Sequential mutations in a nanobody against a TonB family protein from Cellulophaga

Target, a TonB family protein from Cellulophaga (possibly one domain of it): MLYNHTMKKIYVLALLFLAFQNVATAQQETIIEEIEIREVEDVEEMTEIPFSVLDIAPLFPGCENDSSEDKKDCFQQKIFDHISANFIYPEEAKKNNIQGRVFSRFIIDGTGKITNITVRGPHELLENEAKRITALIPNMLEPGQHGGEIVRTLYSIPLTFKL
Starting nanobody, numbered like the target sequentially from its first residue: EVQLVESGGGLVQPGGSLRLSCAASGVTVDDGTMGWFRQAPGKGREFVATHSSWEGPGRTNYADSVKGRFTISRDNAGNSVYLQMNSLRAEDTAVYYCLFVPFESDNVLSQTPYWGQGTQVTVSS

Predicted starting complex, target first:
């Protein structure tokens, strides 16, 4: 009598505890799935493709009259000219003989806008200059395309600081 | 001497599954955009999937034609990329190419893509 009633209460508490554990586990799995789903949904709003494998390059201002193949070459030349025209060796870096290569990565979005600028290099002074130069790149007249669809374009540029 | 070596292609029936592998050497798969493109006879190279992890948790993109059926994944320890292909259709028949585009390129005028040799996938009854 007492054993059966006590065991029933113990089983009910154990089942509630196991249900709570299952809810917590399911909640953790839901959080993981929600995070993955949100990341996938964010990524799936528009495809990102590296510039070098695009069908149609973003249209850099001044490249309007080139053929589609020539527009890739024109884009790359415009990037080179932009870096050359805007490059300033930071004076503090020069004084301290701070040198190296900085890589600046950015996205050209579906409207042709330059976004998501990130830099990686050996020193903040050089990284700040690389970010400044990249932020001065004009927006594209047209976005990149692949398979007949507008895509986000990944691009990376090296900036070399040598004295 | 960057090399990308694909494997796992073959003949499969509609509705079947295949897993493609791409083993990289001369680069670290985490240092660029990894991806899969495919080419059917008489067509250009079609985007299938990419994975890029320059900053943060990474970004994965799929062509609309493969969403929900294909999954790209990366194995940093094995320096490899995979394409899990489920619910295969005749339209998926193509040569599948592994792609690597480094985040850090020494040449502003070129972001050299590296391609594997390709692996044939044939979906046929």
């Amino acid at each position: 009598m007492l054993y059966n009633h006590t065991m029933k209460k113990i089983y009910v508490l154990a089942l509630l505890f196991l249900a709570f554990q299952n809810v917590a586990t399911a909640q953790q799995e839901t959080i993981i799935e929600e995070i993955e789903i949100r990341e996938v949904e964010d990524v799936e709003e528009m495809t990102e493709i590296p510039f070098s494998v695009l069908d149609i390059a973003p249209l850099f201002p001044g490249c309007e009259n080139d053929s589609s193949e020539d527009k890739k070459d024109c884009f790359q030349q415009k990037i080179f000219d932009h870096i050359s025209a805007n490059f300033i060796y930071p004076e503090e870096a020069k004084k301290n003989n701070i040198q190296g290569r900085v890589f600046s990565r950015f996205i050209i979005d579906g409207t042709g806008k330059i976004t998501n600028i990130t830099v990686r290099g050996p020193h903040e002074l050089l990284e700040n200059e690389a970010k400044r130069i990249t932020a001065l790149i004009p927006n594209m007249l047209e976005p990149g395309q692949h398979g007949g669809e507008i895509v986000r374009t990944l691009y990376s540029i090296p900036l070399t600081f040598k004295l | 001497e960057v090399q990308l070596v694909e494997s796992g292609g073959g003949l499969v029936q509609p509705g079947g599954s295949l897993r493609l592998s791409c083993a990289a050497s001369g680069v670290t798969v985490d240092d660029g955009t990894m991806g899969w493109f495919r080419q059917a006879p008489g067509k250009g190279r079609e985007f299938v999937a990419t994975h890029s992890s320059w900053e943060g948790p990474g970004r994965t993109n799929y062509a609309d034609s493969v969403k929900g059926r294909f999954t790209i994944s990366r194995d940093n320890a094995g320096n490899s990329v995979y394409l899990q292909m489920n619910s295969l259709r005749a339209e998926d028949t193509a040569v599948y190419y592994c792609l690597f585009v480094p985040f850090e390129s020494d040449n502003v005028l070129s972001q050299t893509p590296y391609w594997g040799q390709g692996t044939q996938v044939t979906v046929s009854s």

Every structure and binding outcome below was computed from predicted interfaces, and none has been measured.

1. Engineered into the starting design, which was the first incumbent, the P57G + L99R + N107H mutations were predicted to loosen binding to the target severely. Pro57, in CDR2, and Asn107, in CDR3, had made no steady contact with the target, whereas Leu99, in CDR3, had rested against the target's Val53. With all three changed, the model no longer settled on a position for the binder, so no new contacts can be described. Placing a charged arginine where leucine had met a greasy valine may have contributed, but the three mutations were not separated. The starting design remained the incumbent.

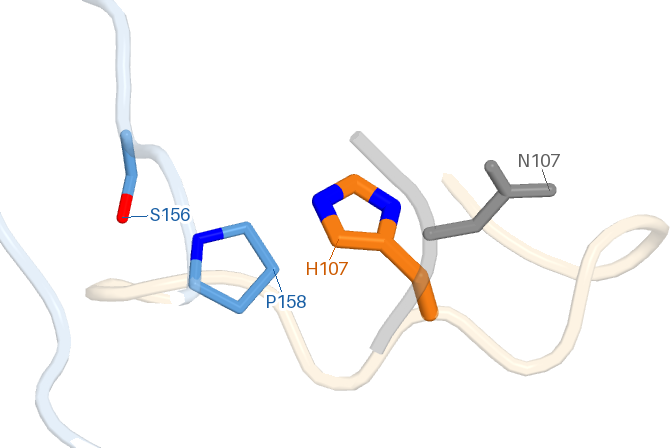
N107H in CDR3, laid onto the earlier design's pose, with the old side chain in gray, the new one in orange and the target's Ser156 and Pro158 in blue. These views use one predicted model apiece and draw its polar contacts as dashes; only those that persist from model to model count as bonds in the text.

2. The predicted outcome of L109D was a gain in binding to the target. Leu109, in CDR3, had lain against the target's Gln76 and had also bonded to it through its own backbone. Asp109 still lay against Gln76, but the backbone hydrogen bond was absent from the new model, and the binder's Trp54 lost its contact with the target's Arg120. On paper the interface gave up contacts and gained none, so the contacts do not explain the improvement. L109D was carried forward, and the design bearing it became the incumbent.

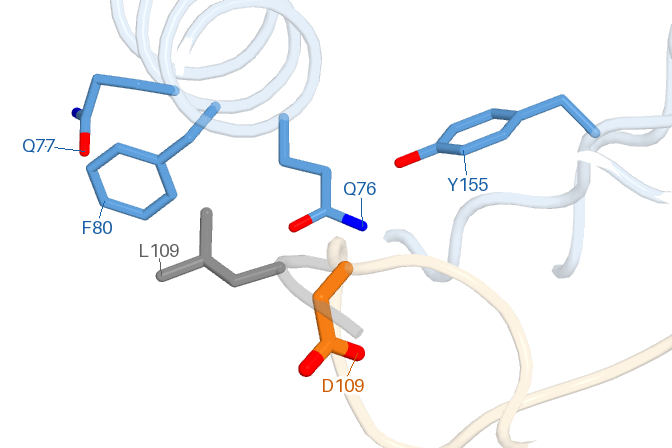
L109D in CDR3, with the target's Gln76, Gln77, Phe80 and Tyr155.

3. Bottom line on E55G: improved binding, according to the prediction. Glu55, in CDR2, had no steady contact with the target in the incumbent, and Gly55 only brushed the target's Arg120. The differences lay in its neighbours. The binder's Asp31 formed a salt bridge with Arg120, and the binder's Trp54 now lay against the target's Phe103 and Thr118. One plausible reading is that removing a side chain that was doing little left more room for these residues to engage. E55G was kept alongside L109D in the new incumbent.

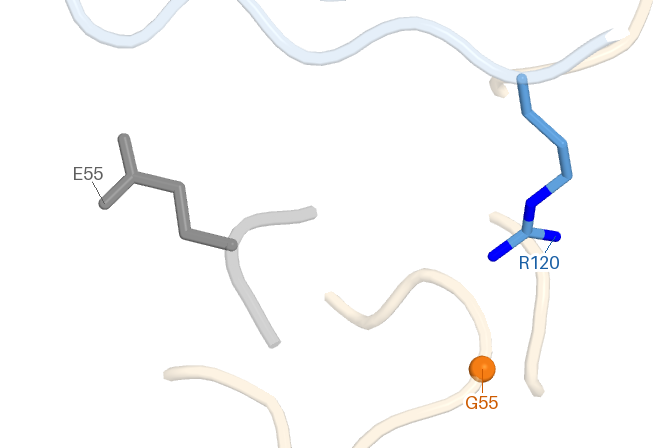
E55G in CDR2, with the old binder laid onto the new pose and the target's Arg120 shown.

4. Engineered into the incumbent, the W54F mutation was predicted to loosen binding to the target, a plain loss but not a collapse. Trp54, in CDR2, lay across the target's Phe103, Arg105, Thr118 and Arg120, and its backbone bonded to Arg120. Phe54 covered the same four residues and also reached Ser104 and Val119, but that backbone bond was gone. Elsewhere, the binder's Arg59 lost contacts with the target's Met46 and Glu48, and the binder's Glu104 lost its salt bridge with Arg120, although a few other hydrogen bonds appeared. Phenylalanine keeps the aromatic character but is smaller than tryptophan, which may account for the moderate size of the loss. The incumbent was unchanged.

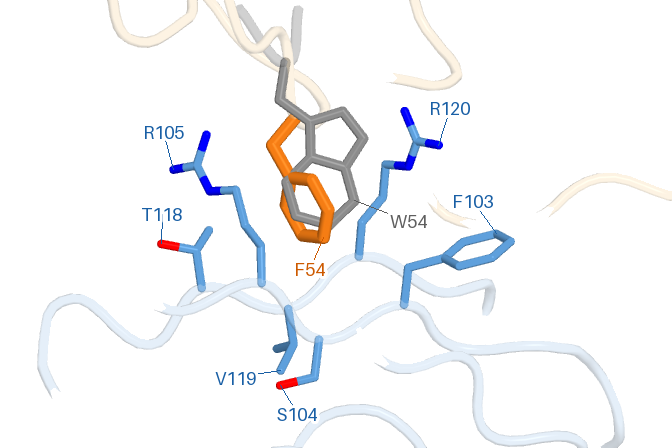
W54F in CDR2, with the target's Phe103, Ser104, Arg105, Thr118, Val119 and Arg120.

5. The predicted outcome of W54T was a large loss of binding to the target. At the same CDR2 position, Thr54 touched only the target's Arg105, abandoning Phe103, Thr118 and Arg120. The salt bridge between the binder's Asp31 and the target's Arg120 also disappeared, as did the backbone bond from the binder's Asp109 to the target's Gln76. Small new contacts at the binder's Phe37 and Ser110 did not make up for this. Threonine is small and not aromatic, so it probably could not cover the surface that tryptophan had covered. Trp54 stayed in the incumbent.

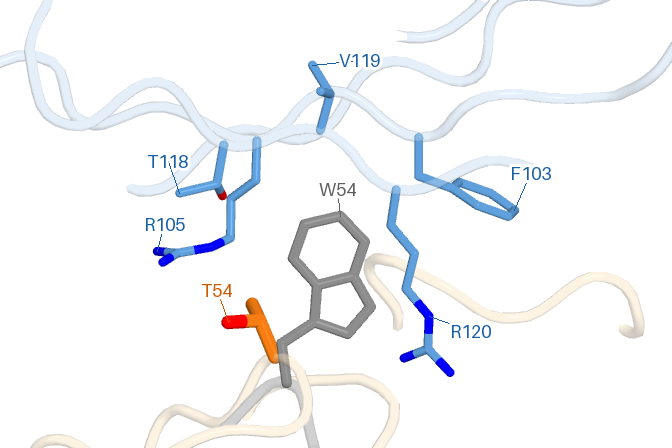
W54T in CDR2, with the target's Phe103, Arg105, Thr118, Val119 and Arg120.

6. Bottom line on R59H + V108I + P113L: much poorer binding, as predicted. Arg59, in CDR2, had paired its charge with the target's Glu48 and hydrogen-bonded to the backbone of the target's Glu44 and Met46. His59 made only a faint contact with the target's Arg105. The two CDR3 mutations changed little locally: residue 108 still met the target's Phe80, and residue 113 still met the target's Ser52. The salt bridge from the binder's Asp31 to the target's Arg120 was lost too. Losing the arginine's charge beside Glu48 is the likeliest contributor, but the mutations came together and none can be blamed alone. None was carried forward.

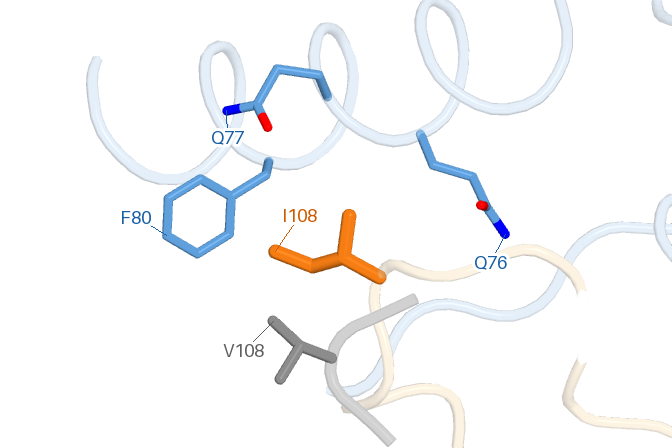
V108I in CDR3, with the old binder laid onto the new pose and the target's Gln76, Gln77 and Phe80 shown.

7. Engineered into the incumbent, the E104I mutation was predicted to loosen binding to the target by a wide margin. Glu104, in CDR3, had rested on the target's Phe103 and formed a salt bridge with the target's Arg120. Ile104 kept the contact with Phe103 and lay against Arg120, but could offer it no opposite charge. Two backbone hydrogen bonds, from the binder's Trp54 to Arg120 and from the binder's Asp109 to the target's Gln76, were also lost. The likely lesson is that greasy contact was a poor substitute for a negative charge beside this arginine. Glu104 was retained.

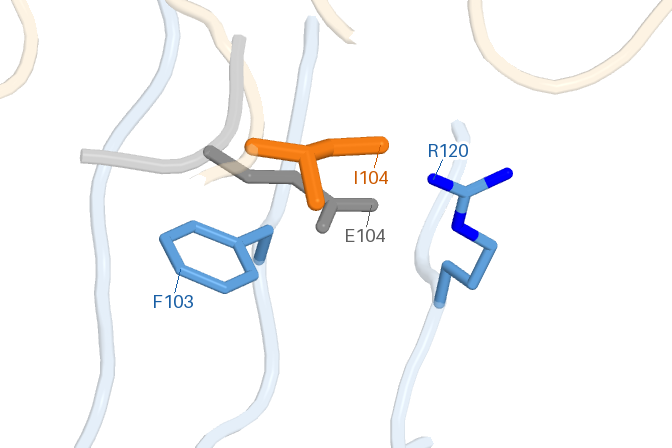
E104I in CDR3, with the target's Phe103 and Arg120.

8. The predicted outcome of L99Y was a large loss of binding to the target. Leu99, in CDR3, had lain against the target's Val53. Tyr99 held that contact and added the target's Pro50, so the position itself seemed to gain. The whole binder shifted, however. The binder's Asp31 lost its salt bridge with the target's Arg120, and the binder's Trp54 lost both its backbone bond to Arg120 and its contact with the target's Thr118. The bulkier tyrosine may not have fitted without displacing the rest of the interface. The incumbent kept Leu99.

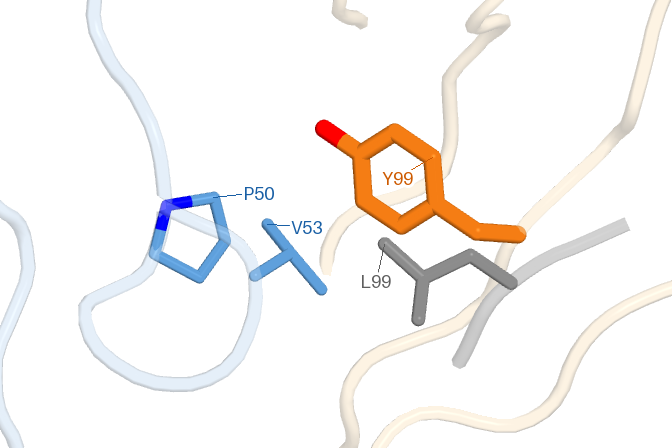
L99Y in CDR3, with the target's Pro50 and Val53.

9. Bottom line on S52E + V101D + D109F: improved binding, by prediction. The binder's Ser52, in CDR2, had barely met the target's Leu154, whereas Glu52 formed a salt bridge with the target's Arg105. In CDR3, Asp101 kept the contact that Val101 had made with the target's Pro50 and added a hydrogen bond to the target's Ser52. Asp109 had held the target's Gln76 by a backbone bond, and Phe109 instead lay across Gln76, Gln77 and Phe80. Some contacts were lost, including the salt bridge between the binder's Asp31 and the target's Arg120. Opposite charges at Arg105 and a larger greasy surface near Phe80 could both have helped, but the mutations were not tested apart. All three were carried forward with E55G, Phe109 replacing the earlier Asp109.

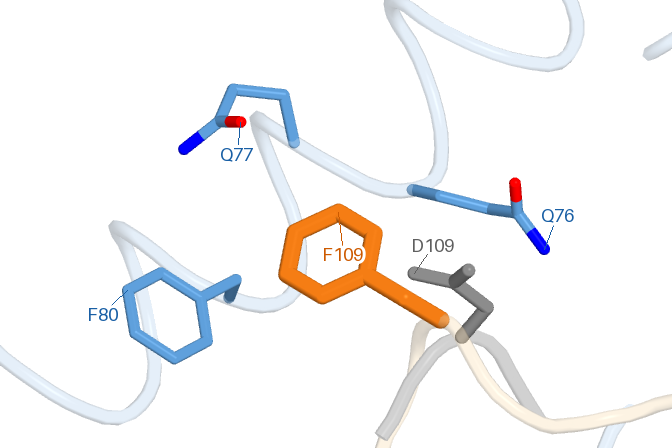
D109F in CDR3, with the target's Gln76, Gln77 and Phe80.

10. Engineered into the incumbent, the G55Q + D101Y + P113L mutations were predicted to loosen binding to the target heavily. In CDR2, Gln55 gained contact with the target's Thr118 and a hydrogen bond to the backbone of the target's Val119, where Gly55 had only grazed Arg120. In CDR3, Tyr101 kept the target's Pro50 and reached Leu154, but lost Asp101's hydrogen bond to the target's Ser52. Leu113 kept Pro113's contacts with the target's Ser52 and Val53 and added Pro50. Meanwhile, the binder's Thr33, Asn61 and Leu99 each lost a contact. The bulkier side chains may have disturbed their surroundings, though no single mutation can be held responsible. The incumbent stood.

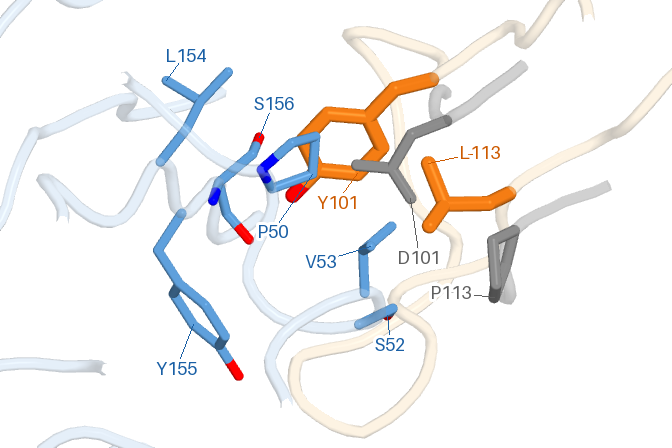
D101Y and P113L in CDR3, with the target's Pro50, Ser52, Val53, Leu154, Tyr155 and Ser156.

11. The predicted outcome of S105H was no real change in binding to the target. Ser105, in CDR3, made only faint contact with the target's Arg101, Phe103 and Pro158. His105 lay against the target's Ser156 and Pro158 and hydrogen-bonded to the backbone of Ser156, while the binder's Gln111 gained contact with the target's Tyr155. Why these additions brought no predicted benefit is not clear from the contacts. The incumbent kept Ser105.

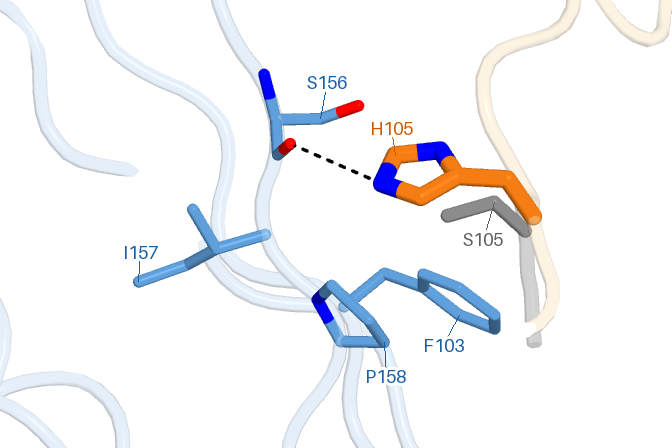
S105H in CDR3, with the target's Phe103, Ser156, Ile157 and Pro158.

12. Bottom line on S105G: poorer binding, in the model's estimate, by a plain margin. Gly105 made the same faint contacts as Ser105 had, with the target's Arg101, Phe103 and Pro158, and nothing else of note changed across the interface. The contacts therefore do not explain the loss. Ser105 remained in the incumbent.

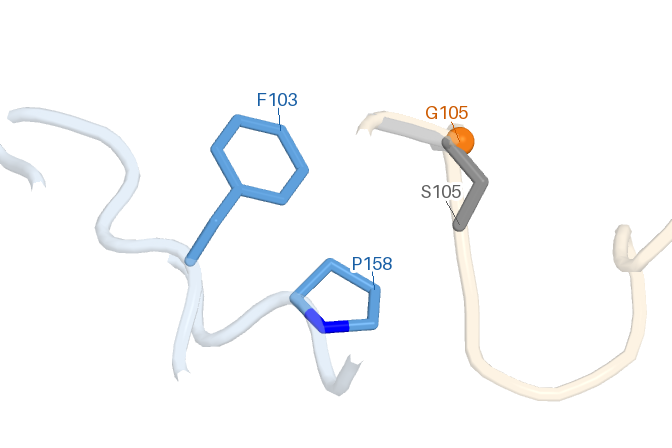
S105G in CDR3, with the target's Phe103 and Pro158.

13. Engineered into the incumbent, the T50P mutation was predicted to loosen binding to the target greatly. Thr50, in CDR2, had touched the target's Glu48 and Pro50 only lightly, and Pro50 of the binder kept just the light contact with Glu48. Two hydrogen bonds made by other binder residues were lost: one from the backbone of Arg45 to the target's His146, and one from the side chain of Asn61 to the backbone of Glu48. Proline lacks threonine's polar hydroxyl group, which may matter next to Glu48, but the local change looks small for so large a drop. Thr50 was retained.

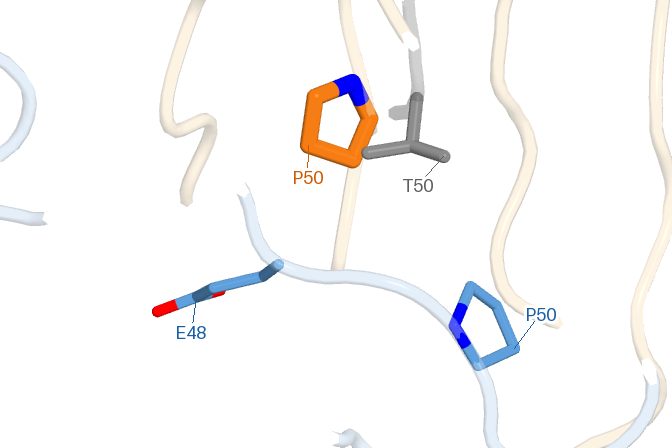
T50P in CDR2, with the target's Glu48 and Pro50.

14. The predicted outcome of D106Q was a large loss of binding to the target. Asp106, in CDR3, had formed a salt bridge with the target's Arg101, while Gln106 made no steady contact at all. The binder's Val108 gained contact with the target's Phe80, and the binder's Gln111 gained a hydrogen bond to the target's Tyr155, yet neither rescued the design. Glutamine is polar but uncharged, so the loss of charge pairing with Arg101 is the probable cause. The incumbent kept Asp106.

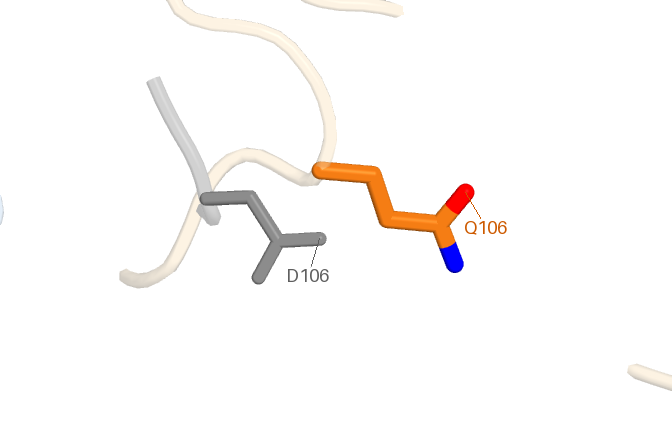
D106Q in CDR3, with the old binder laid onto the new pose; no target residue lies close enough to be drawn.

15. Bottom line on F109N: far poorer binding, as predicted. Phe109, in CDR3, had lain across the target's Gln76, Gln77 and Phe80. Asn109 only skimmed the two glutamines and missed Phe80, and the binder's Val108 lost its contact with Gln76. Asparagine is smaller and more polar than phenylalanine, so it probably could not replace the greasy contact with Phe80. Phe109 stayed.

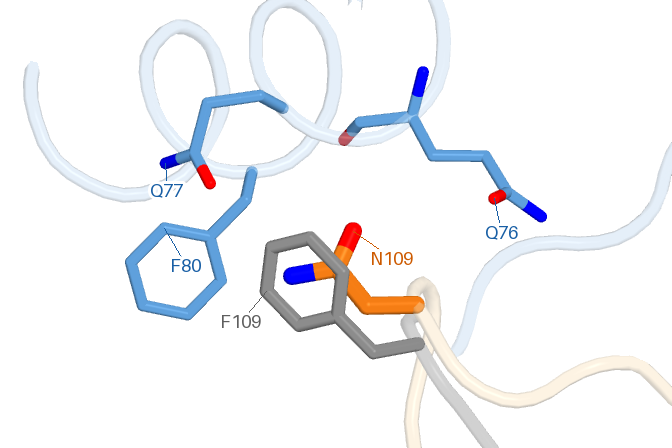
F109N in CDR3, with the target's Gln76, Gln77 and Phe80.

The best design overall was therefore the incumbent set in round 9. It differs from the starting nanobody by S52E, E55G, V101D and L109F, and it was predicted to bind far better than that starting point, through an interface modelled with confidence.

Final design: EVQLVESGGGLVQPGGSLRLSCAASGVTVDDGTMGWFRQAPGKGREFVATHESWGGPGRTNYADSVKGRFTISRDNAGNSVYLQMNSLRAEDTAVYYCLFDPFESDNVFSQTPYWGQGTQVTVSS

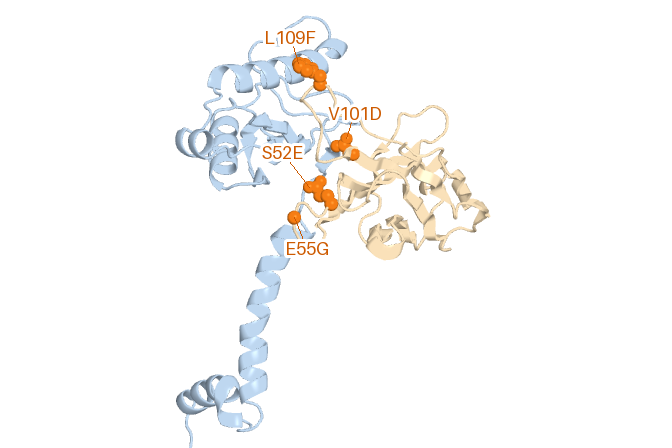
The whole final complex, with the target in pale blue, the binder in pale orange and the side chains that differ from the start as orange spheres.

Taken together, the predictions favor a binder that meets this target's arginines with acids and its greasy patches with well-fitted hydrophobic side chains. The clearest charge requirement is Asp106 opposite the target's Arg101, since neutral glutamine cost a great deal. Glu104, near Arg120, could not be replaced by isoleucine. Glu52 opposite Arg105 fits the same pattern, but it arrived with two other mutations. Arg59 supplies the reverse pairing, with the target's Glu48, and is probably best kept, although it was only replaced in company.

Position 54 calls for a large aromatic side chain: tryptophan was favored over phenylalanine, and both over threonine. Leu99 suits the pocket-side contact with Val53, where tyrosine did badly alone and arginine did badly in a group. At position 109, phenylalanine was strongly favored over asparagine in the final setting, yet aspartate had earlier outdone leucine, so greasiness alone does not settle the choice. Asp101 and Gly55 belong to the best design, but the case against their bulkier replacements rests on a combined change. Position 105 tolerated histidine but not glycine, and proline is best avoided at position 50. Above all, the predictions warn against judging a mutation by its own new contacts, because several that gained them locally still weakened the modelled interface as a whole.